# Reading a minibinder's interface with a Burkholderia PAAR protein

The surface we followed lay on a PAAR domain-containing protein from Burkholderia, of which our sequence may be just one domain. It consisted of a short strand near the start of the chain and several neighbouring loops, covered by a 68-residue minibinder. All structures and binding changes came from a computational model that judged predicted interfaces, and none was measured.

Target: MGTRMNLFGNAQIVVGDMTSHGGIVVSGSPTNSWHGRPIVRKGDTVTCPKCSPHIFKVAEGLEHCTDTDGELPMAAEGHRTTCGAVLIAQAAPASLVSAHAAYVNGLRFDEQFILHDLDGNPIPEMPYKITTVDGVTIRGVTDKDGRTDRVMSGEAQVLTIEPDTERLFKNNKEA

Starting binder: MRVLQRMRVPVEGSVYEVVIEEDEEGKPRARMRLVKRNESLPRPKRYDLLLQNKDGEAHAILIEVERR

Structure prediction before any mutation:
């Protein structure tokens, strides 16, 4: 049977799924699950690498489909978090899920790079690629101050950052 | 049978309990039962739930059942 449940036309969100901000849902139902991953309901905990204070809640759920454990509306793809991110029916890599869960549970390590040019000025809107010690790639674009998204974990780690050259060179091809 | 998910689903003012469960071979099944009737409907439709694999997802689909 498929790796994702669809409830009446709605793709069900489970623990470990991502948000449009690069966050991860890290809590879910104590009793209801799909393929070993707890289902997510309105009010469950989600991280956000972009928005301070980086820990938020699922803000929405299906009004016509409630988890009997707590009578909470079940979350589906397209529902929002309290920081405004959108839930995506897509699993994050397992090591990132573990890191974000550890972050939420009080082992709060986060790191951020600021990219500067040779004159010391921050580089805004620069595509970047951060590689974790586990080989997982996190991609993004620097903000107006040259800052990356925060990399969340339960432990200090050595991170590698480089320009995302695939994204940089796409803009040379104008249609 | 092992229960995977238990939920409440309103349909036309009635409330059903839907249970998604798996057998000992890990094959999921779905069932539903009426838990609160909409007493405003003199001739309520009968429903059942179909669980099918479509496009790599498991779809829970509501179907109307006619009985004679």
């Amino acid at each position: 049977m498929g790796t994702r449940m669809n409830l009446f036309g709605n793709a069900q969100i489970v623990v470990g799924d991502m948000t449009s901000h690069g966050g991860i849902v890290v809590s879910g139902s104590p009793t209801n699950s799909w393929h070993g991953r707890p289902i997510v309901r309105k009010g469950d905990t989600v991280t956000c690498p972009k928005c301070s204070p980086h820990i938020f809640k699922v803000a929405e759920g299906l009004e016509h489909c409630t988890d009997t454990d707590g009578e909470l509306p079940m979350a589906a793809e397209g529902h929002r978090t309290t920081c405004g991110a959108v839930l995506i029916a897509q699993a994050a890599p397992a090591s990132l899920v573990s890191a974000h869960a550890a972050y939420v549970n009080g082992l709060r390590f986060d790191e951020q790079f600021i990219l500067h040019d040779l004159d010391g000025n921050p580089i805004p809107e620069m595509p970047y690629k951060i590689t974790t010690v586990d080989g997982v790639t996190i991609r993004g674009v620097t903000d107006k101050d040259g800052r990356t998204d925060r990399v969340m974990s339960g432990e200090a780690q050595v991170l590698t950052i480089e320009p995302d050259t695939e994204r940089l060179f796409k803009n040379n091809k104008e249609a | 049978m092992r229960v995977l998910q238990r939920m409440r689903v309103p349909v036309e003012g009635s409330v059903y309990e839907v249970v998604i469960e798996e057998d000992e071979e890990g094959k999921p099944r779905a069932r539903m039962r009426l838990v609160k009737r909409n007493e405003s409907l003199p001739r309520p439709k009968r429903y059942d739930l179909l669980l099918q694999n479509k496009d790599g997802e498991a779809h829970a689909i509501l179907i109307e059942v006619e009985r004679r």

The binder's first strand made backbone hydrogen bonds to target loops around Ser33 and Thr68, while its fifth strand paired with the target stretch from Arg4 to Phe8. Each design was built on, and compared with, the best so far, which we called the current lead.

## Design 1: Leu49Asp

We began in the binder's fourth strand, where Leu49 rested against the target's Phe8. Probably, Leu49Asp left the binder holding the target far less tightly, the model predicted. No reliable pose emerged. A carboxylate was presumably a poor substitute for a hydrocarbon beside an aromatic ring.

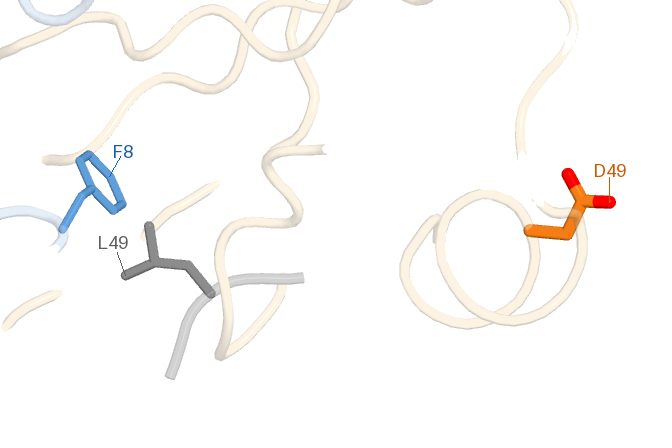
Leu49Asp is overlaid on the earlier pose near target Phe8, with the old side chain gray, the new one orange and target residues blue. Dashes in these pictures mark polar contacts in a single prediction; only those that persist from model to model count as bonds in the text.

## Design 2: Gly56Ile + Glu57Arg

The binder's loop residue Gly56 made a backbone hydrogen bond to target Thr3, and Glu57 lay against target Arg4. Engineered into the current lead, the pair was predicted to loosen binding greatly. The model could not settle on a complex. Isoleucine may have strained the loop, or arginine repelled Arg4, but the effects were inseparable here.

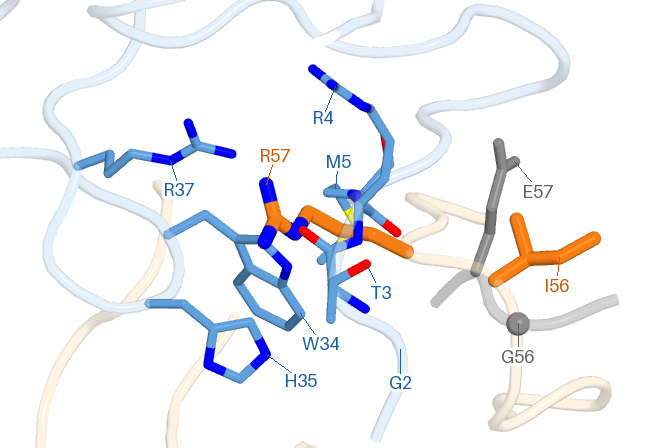
Gly56Ile + Glu57Arg is overlaid on the earlier pose near target Thr3, Arg4 and Trp34.

## Design 3: Leu49Trp

Leu49, the neighbour of target Phe8, next became tryptophan. This variant was predicted to be strongly affinity-lowering, and again had no dependable pose. Since both a small charged residue and a large aromatic one fared badly, the position seemed to need leucine's size as well as its greasiness.

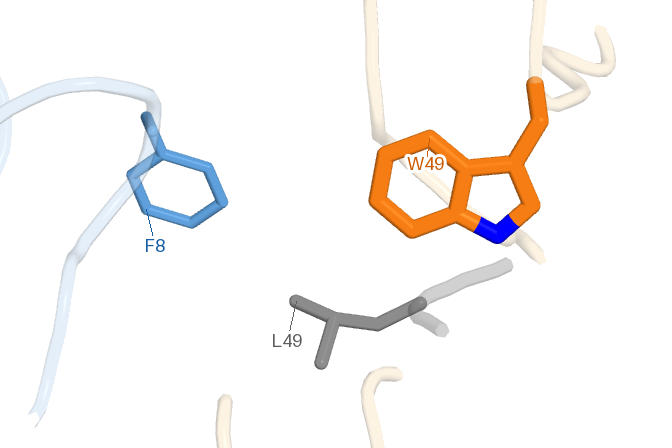
Leu49Trp is overlaid on the earlier pose beside target Phe8.

## Design 4: Gln5Ala

In the first strand, Gln5 hydrogen-bonded to target Gln12 and leaned on Asn32 and Ile39. Gln5Ala probably left the binder gripping much less tightly, according to the model. It yielded no trustworthy placement. A methyl group could offer neither glutamine's reach nor its amide, which likely explained the loss.

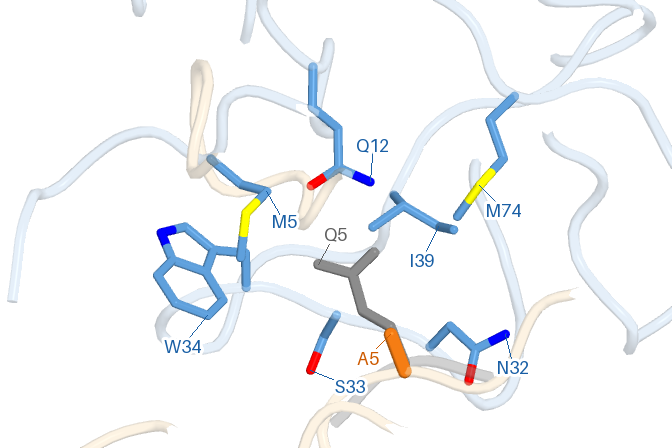
Gln5Ala is overlaid on the earlier pose among target Gln12, Asn32 and Ile39.

## Design 5: Gln5Met + Met7Arg

Here Gln5, the partner of target Gln12, changed along with Met7, which nestled against target Leu7, Cys65 and Met74. Together they were predicted to loosen binding. The binder adopted a different pose, in which its Met5 grazed target Leu118 while Arg7 touched Leu118 and formed a salt bridge with Asp119. Losing an amide and bringing charge to a greasy patch could each have disfavored the original site.

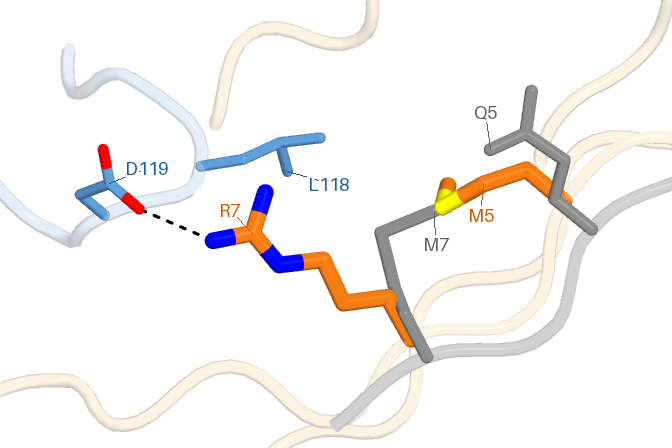
Gln5Met + Met7Arg is shown near target Leu118 and Asp119, with the old binder overlaid on the new pose.

## Design 6: Ala58Val

Ala58, in the fifth strand, touched target Met1, Met5 and Trp34 and made backbone hydrogen bonds to Arg4 and Asn6. The valine variant was predicted to be affinity-enhancing and became the current lead.

Val58 kept those bonds and sat against Gly2, Met5 and Trp34. The binder's Glu57 and His59 gained contacts with target Asn6, although its Ile20 and Leu51 lost touch with Met5. Valine suits strands, and its extra bulk plausibly filled this hydrophobic spot better.

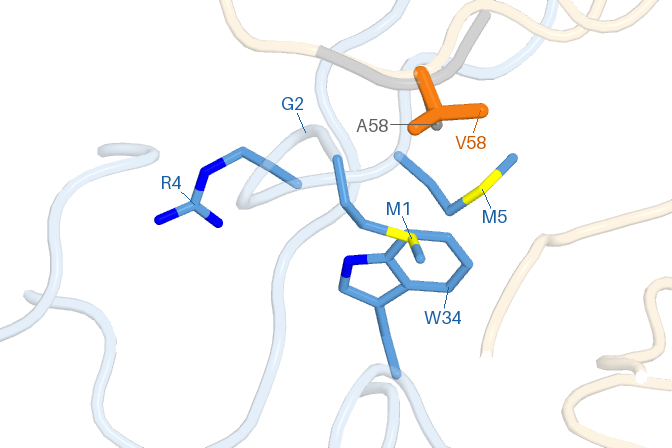
Ala58Val is shown beside target Gly2, Met5 and Trp34.

## Design 7: Asn53Glu + Ala60Leu

Asn53, in the fourth strand, only brushed target Met1 and Gly2. Ala60, in the fifth, touched target Leu7 and bonded through its backbone to Asn6 and Phe8. By the model's reckoning, the pair probably left the binder holding far more tightly, and both substitutions joined Val58 in the current lead.

Glu53 hydrogen-bonded to the backbone of Met1 and Gly2 and lay against Met1. Leu60 kept the strand pairing and covered both Leu7 and Phe8, while the binder's Met7 and Leu49 gave up their respective contacts with those residues. Either the polar anchor or the larger hydrophobe could have driven the gain.

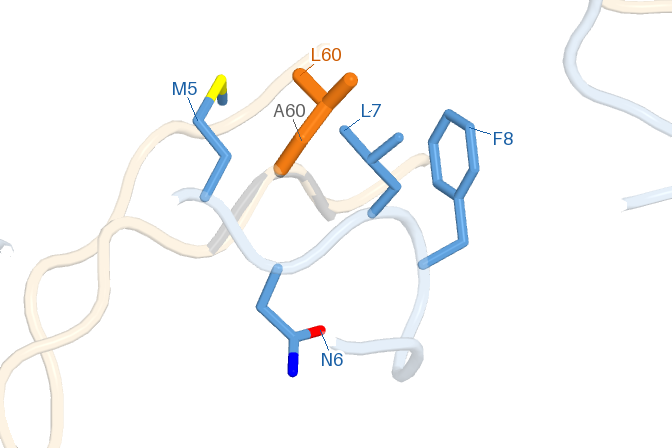
Ala60Leu is shown beside target Asn6, Leu7 and Phe8.

## Design 8: Val9His

Val9, in the first strand, also rested on target Phe8. Engineered into the current lead, Val9His was predicted to loosen binding sharply. Histidine still touched Phe8, so the contacts did not explain the drop. Perhaps a polar ring fitted less well than a compact hydrophobe.

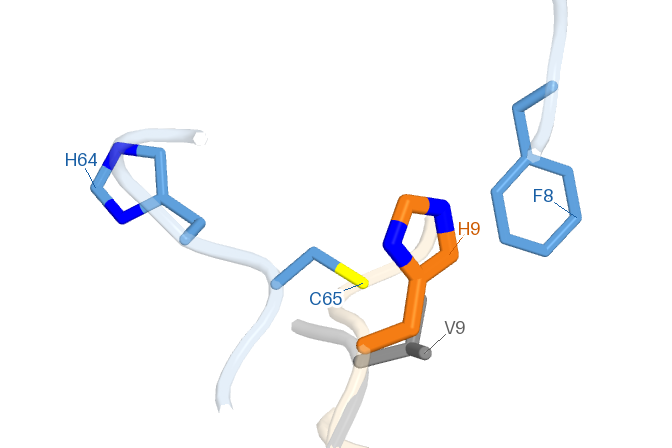
Val9His is shown near target Phe8, His64 and Cys65.

## Design 9: Val18Ala + Glu39Pro

Neither Val18, in the binder's second strand, nor Glu39, in a loop, touched the target consistently. The variant was predicted to be affinity-lowering. The new residues also stayed clear of the target, and Leu49 regained Phe8. The cost may have arisen within the binder's own fold.

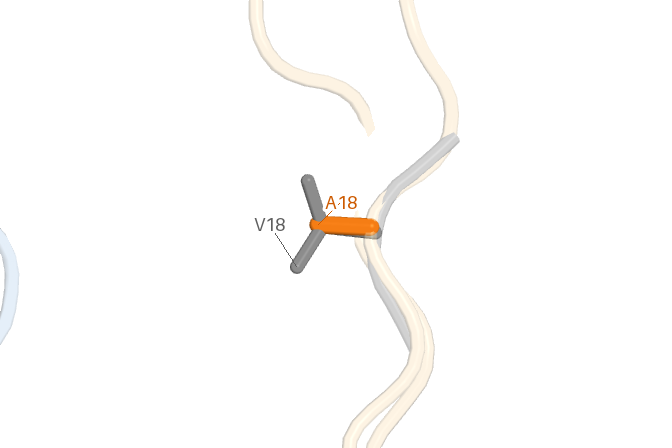
Val18Ala is shown with no target residue close enough to draw.

## Design 10: His59Met

His59, in the fifth strand, lay against target Asn6. His59Met probably left the binder attached less tightly, the model suggested. Methionine kept the contact, so the cause was unclear, though a polar ring may have been better company for asparagine's amide.

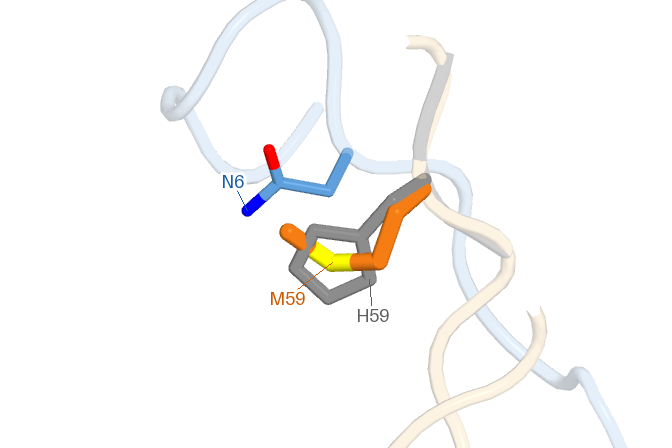
His59Met is shown beside target Asn6.

## Design 11: Leu4Ile + Leu60Ala

Leu4, in the first strand, touched target Trp34 and bonded through its backbone to Ser33, while Leu60 covered target Leu7 and Phe8. In the current lead, these substitutions were predicted to loosen binding greatly.

Ile4 kept leucine's contacts, but Ala60 retained only its backbone bonds. The binder's Leu62 also lost Phe8, although Met7 and Leu49 recovered their old partners. That pointed toward lost packing at position 60, without excluding a cost from isoleucine.

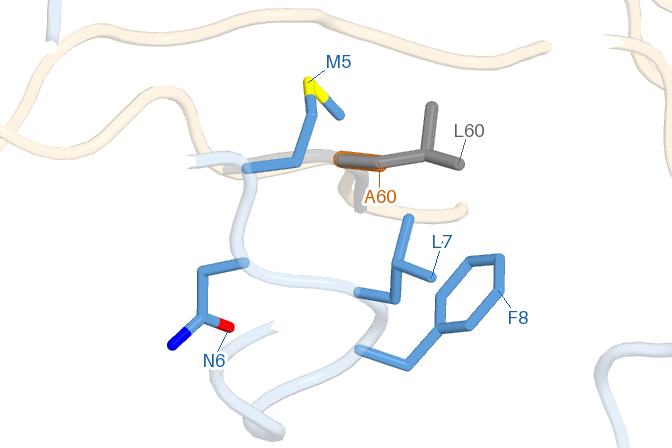
Leu60Ala is shown beside target Leu7 and Phe8.

## Design 12: Gln5Asn + Glu53Gly

Gln5 by now bonded to the target's Ser33 backbone as well as Gln12, and still touched Asn32 and Ile39. Glu53 held the backbone of target Met1 and Gly2. The variant was predicted to be strongly affinity-lowering. Asn5 kept only the Gln12 bond, and Gly53 made no lasting contact. Both were apparently too short, though their shares of the loss were unknown.

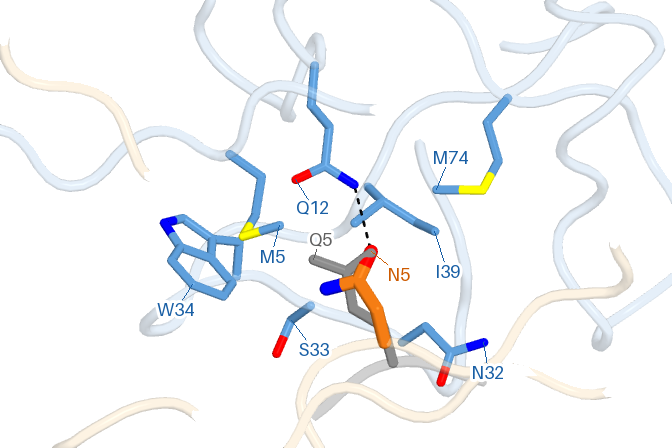
Gln5Asn is shown among target Gln12, Asn32, Ser33 and Ile39.

## Design 13: Pro28Met + Glu57Asp

Pro28, in the third strand, touched target Trp34. Glu57 lay against target Arg4 and Asn6, hydrogen-bonding to the latter. The prediction was that this pair probably left the binder holding less tightly.

Met28 still met Trp34, while Asp57 touched Arg4 and bonded to its backbone but lost Asn6. The first strand also rearranged, with Leu4 losing its Ser33 bond and Gln5 trading Asn32 and Ile39 for Trp34. Aspartate's shorter reach or methionine's bulk could have been responsible.

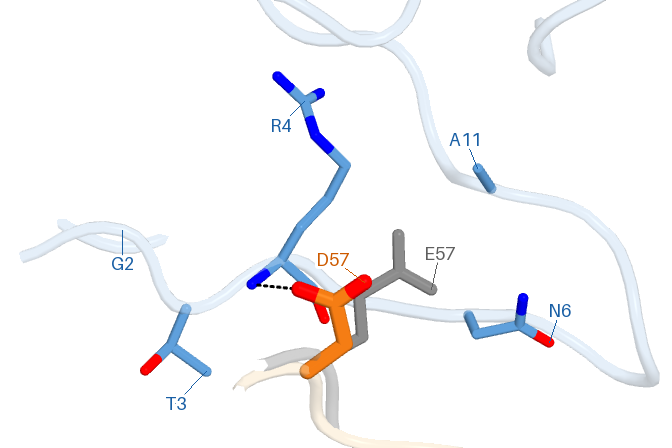
Glu57Asp is shown near target Arg4 and Asn6.

## Design 14: Glu57Arg

This time Glu57, which spanned target Arg4 and Asn6, changed alone. Engineered into the current lead, Glu57Arg was predicted to loosen binding severely. Arg57 still bonded to Asn6, but it brought positive charge close to Arg4, and the pose shifted. Repulsion was the likely cause.

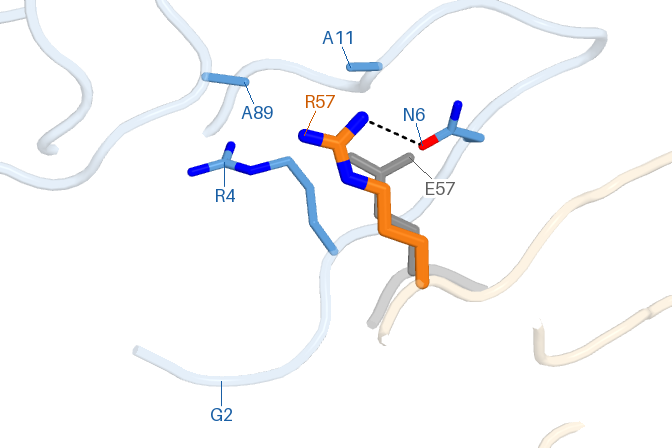
Glu57Arg is shown near target Arg4 and Asn6.

## Design 15: Glu57Ile

The same glutamate, with its hydrogen bond to target Asn6, then became isoleucine. The variant was predicted to be affinity-lowering, though less so than the arginine one. Ile57 merely skimmed target Arg4, Met5 and Asn6. It seemed to avoid repulsion while forfeiting glutamate's reach and polar contact.

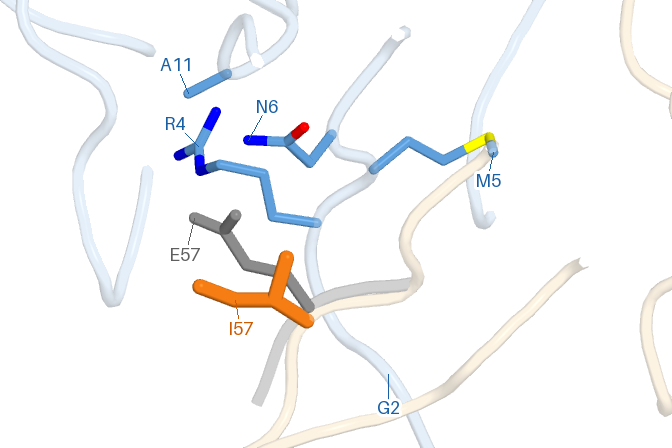
Glu57Ile is shown near target Arg4, Met5 and Asn6.

## Design 16: Arg6Tyr

Arg6, in the first strand, made backbone hydrogen bonds with target Asn32 and Thr68 and lay against Thr68. In the model, Arg6Tyr probably left the binder holding far less tightly. Tyrosine kept all these contacts, so they offered no explanation. Arginine's charge may have suited the acidic loop containing target Asp67 and Glu71, but that was conjecture.

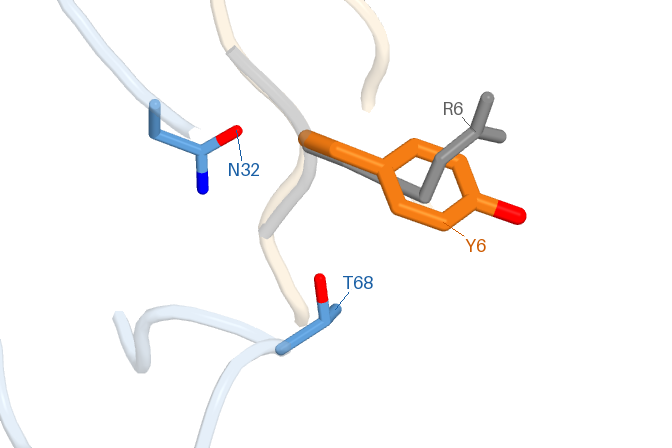
Arg6Tyr is shown beside target Asn32 and Thr68.

## Design 17: Glu57Gly + Leu60Asn

Both positions lay in the fifth strand, with Glu57 against target Arg4 and Asn6, and Leu60 over Leu7 and Phe8. Introduced together, the substitutions were predicted to loosen binding greatly.

Gly57 bonded to the Arg4 backbone, and Asn60 turned to Asn6, abandoning Leu7 and Phe8. The strand appeared to slip out of register, since His59 now paired with Arg4 and Val58 lost its backbone bonds and Trp34. Added flexibility and lost hydrophobic packing could both have contributed.

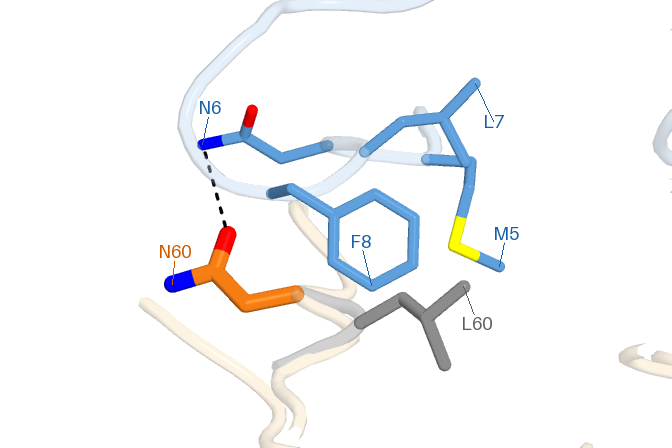
Leu60Asn is shown near target Asn6, Leu7 and Phe8.

## Design 18: Gln5Leu + Val58Trp

Gln5 bonded to target Gln12 and Ser33, while Val58 touched Trp34 and paired with Arg4 and Asn6. The variant was predicted to be strongly affinity-lowering.

Leu5 touched Asn32, Ile39 and Met74 but lost glutamine's hydrogen bonds. Trp58 kept its pairing and touched Met5 and Trp34. Meanwhile, the binder's Leu4 and Arg6 lost backbone bonds to target Ser33 and Thr68. The missing amide or the bulky indole may have unseated the first strand.

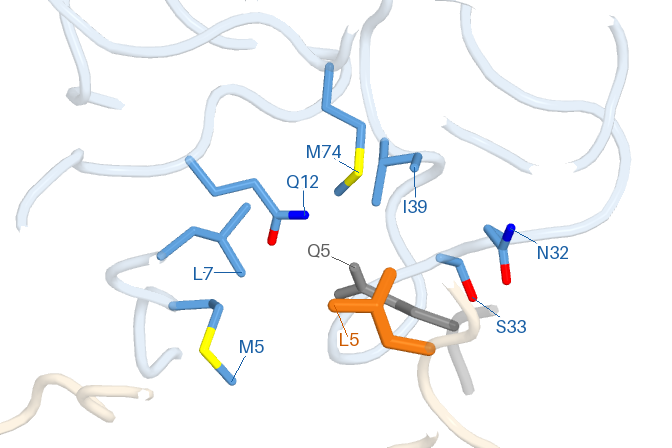
Gln5Leu is shown among target Gln12, Asn32, Ile39 and Met74.

## What this target wanted

The best binder was design 7, carrying Asn53Glu + Ala58Val + Ala60Leu. Its interface was modelled with confidence, and its predicted binding was far stronger than the starting binder's.

Final binder: MRVLQRMRVPVEGSVYEVVIEEDEEGKPRARMRLVKRNESLPRPKRYDLLLQEKDGEVHLILIEVERR

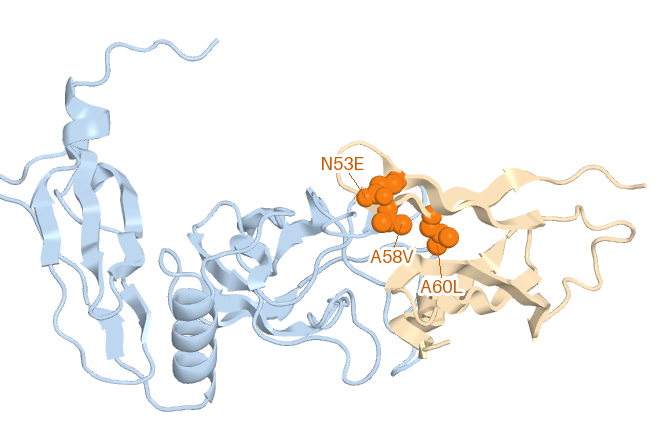
The final complex shows the target in pale blue and the binder in pale orange, with side chains that differ from the start as orange spheres.

The predictions favored a binder whose first and fifth strands both kept their backbone bonds to the target. They also favored moderate hydrophobes, with Val58 against target Trp34, Leu60 over Leu7 and Phe8, and Val9 beside Phe8. Among polar residues, they preferred Gln5 reaching target Gln12 and Ser33, Glu57 spanning Arg4 and Asn6, and His59 beside Asn6. Glu53 held the start of the target chain, though neither its contribution nor Leu60's was isolated.

The predictions disfavored positive charge near target Arg4, aspartate or tryptophan at binder position 49, and tyrosine in place of Arg6. Every design that replaced Gln5 or Glu57 fell behind. Even changes away from the interface carried a predicted cost, suggesting that the fold supporting the two strands was also worth preserving.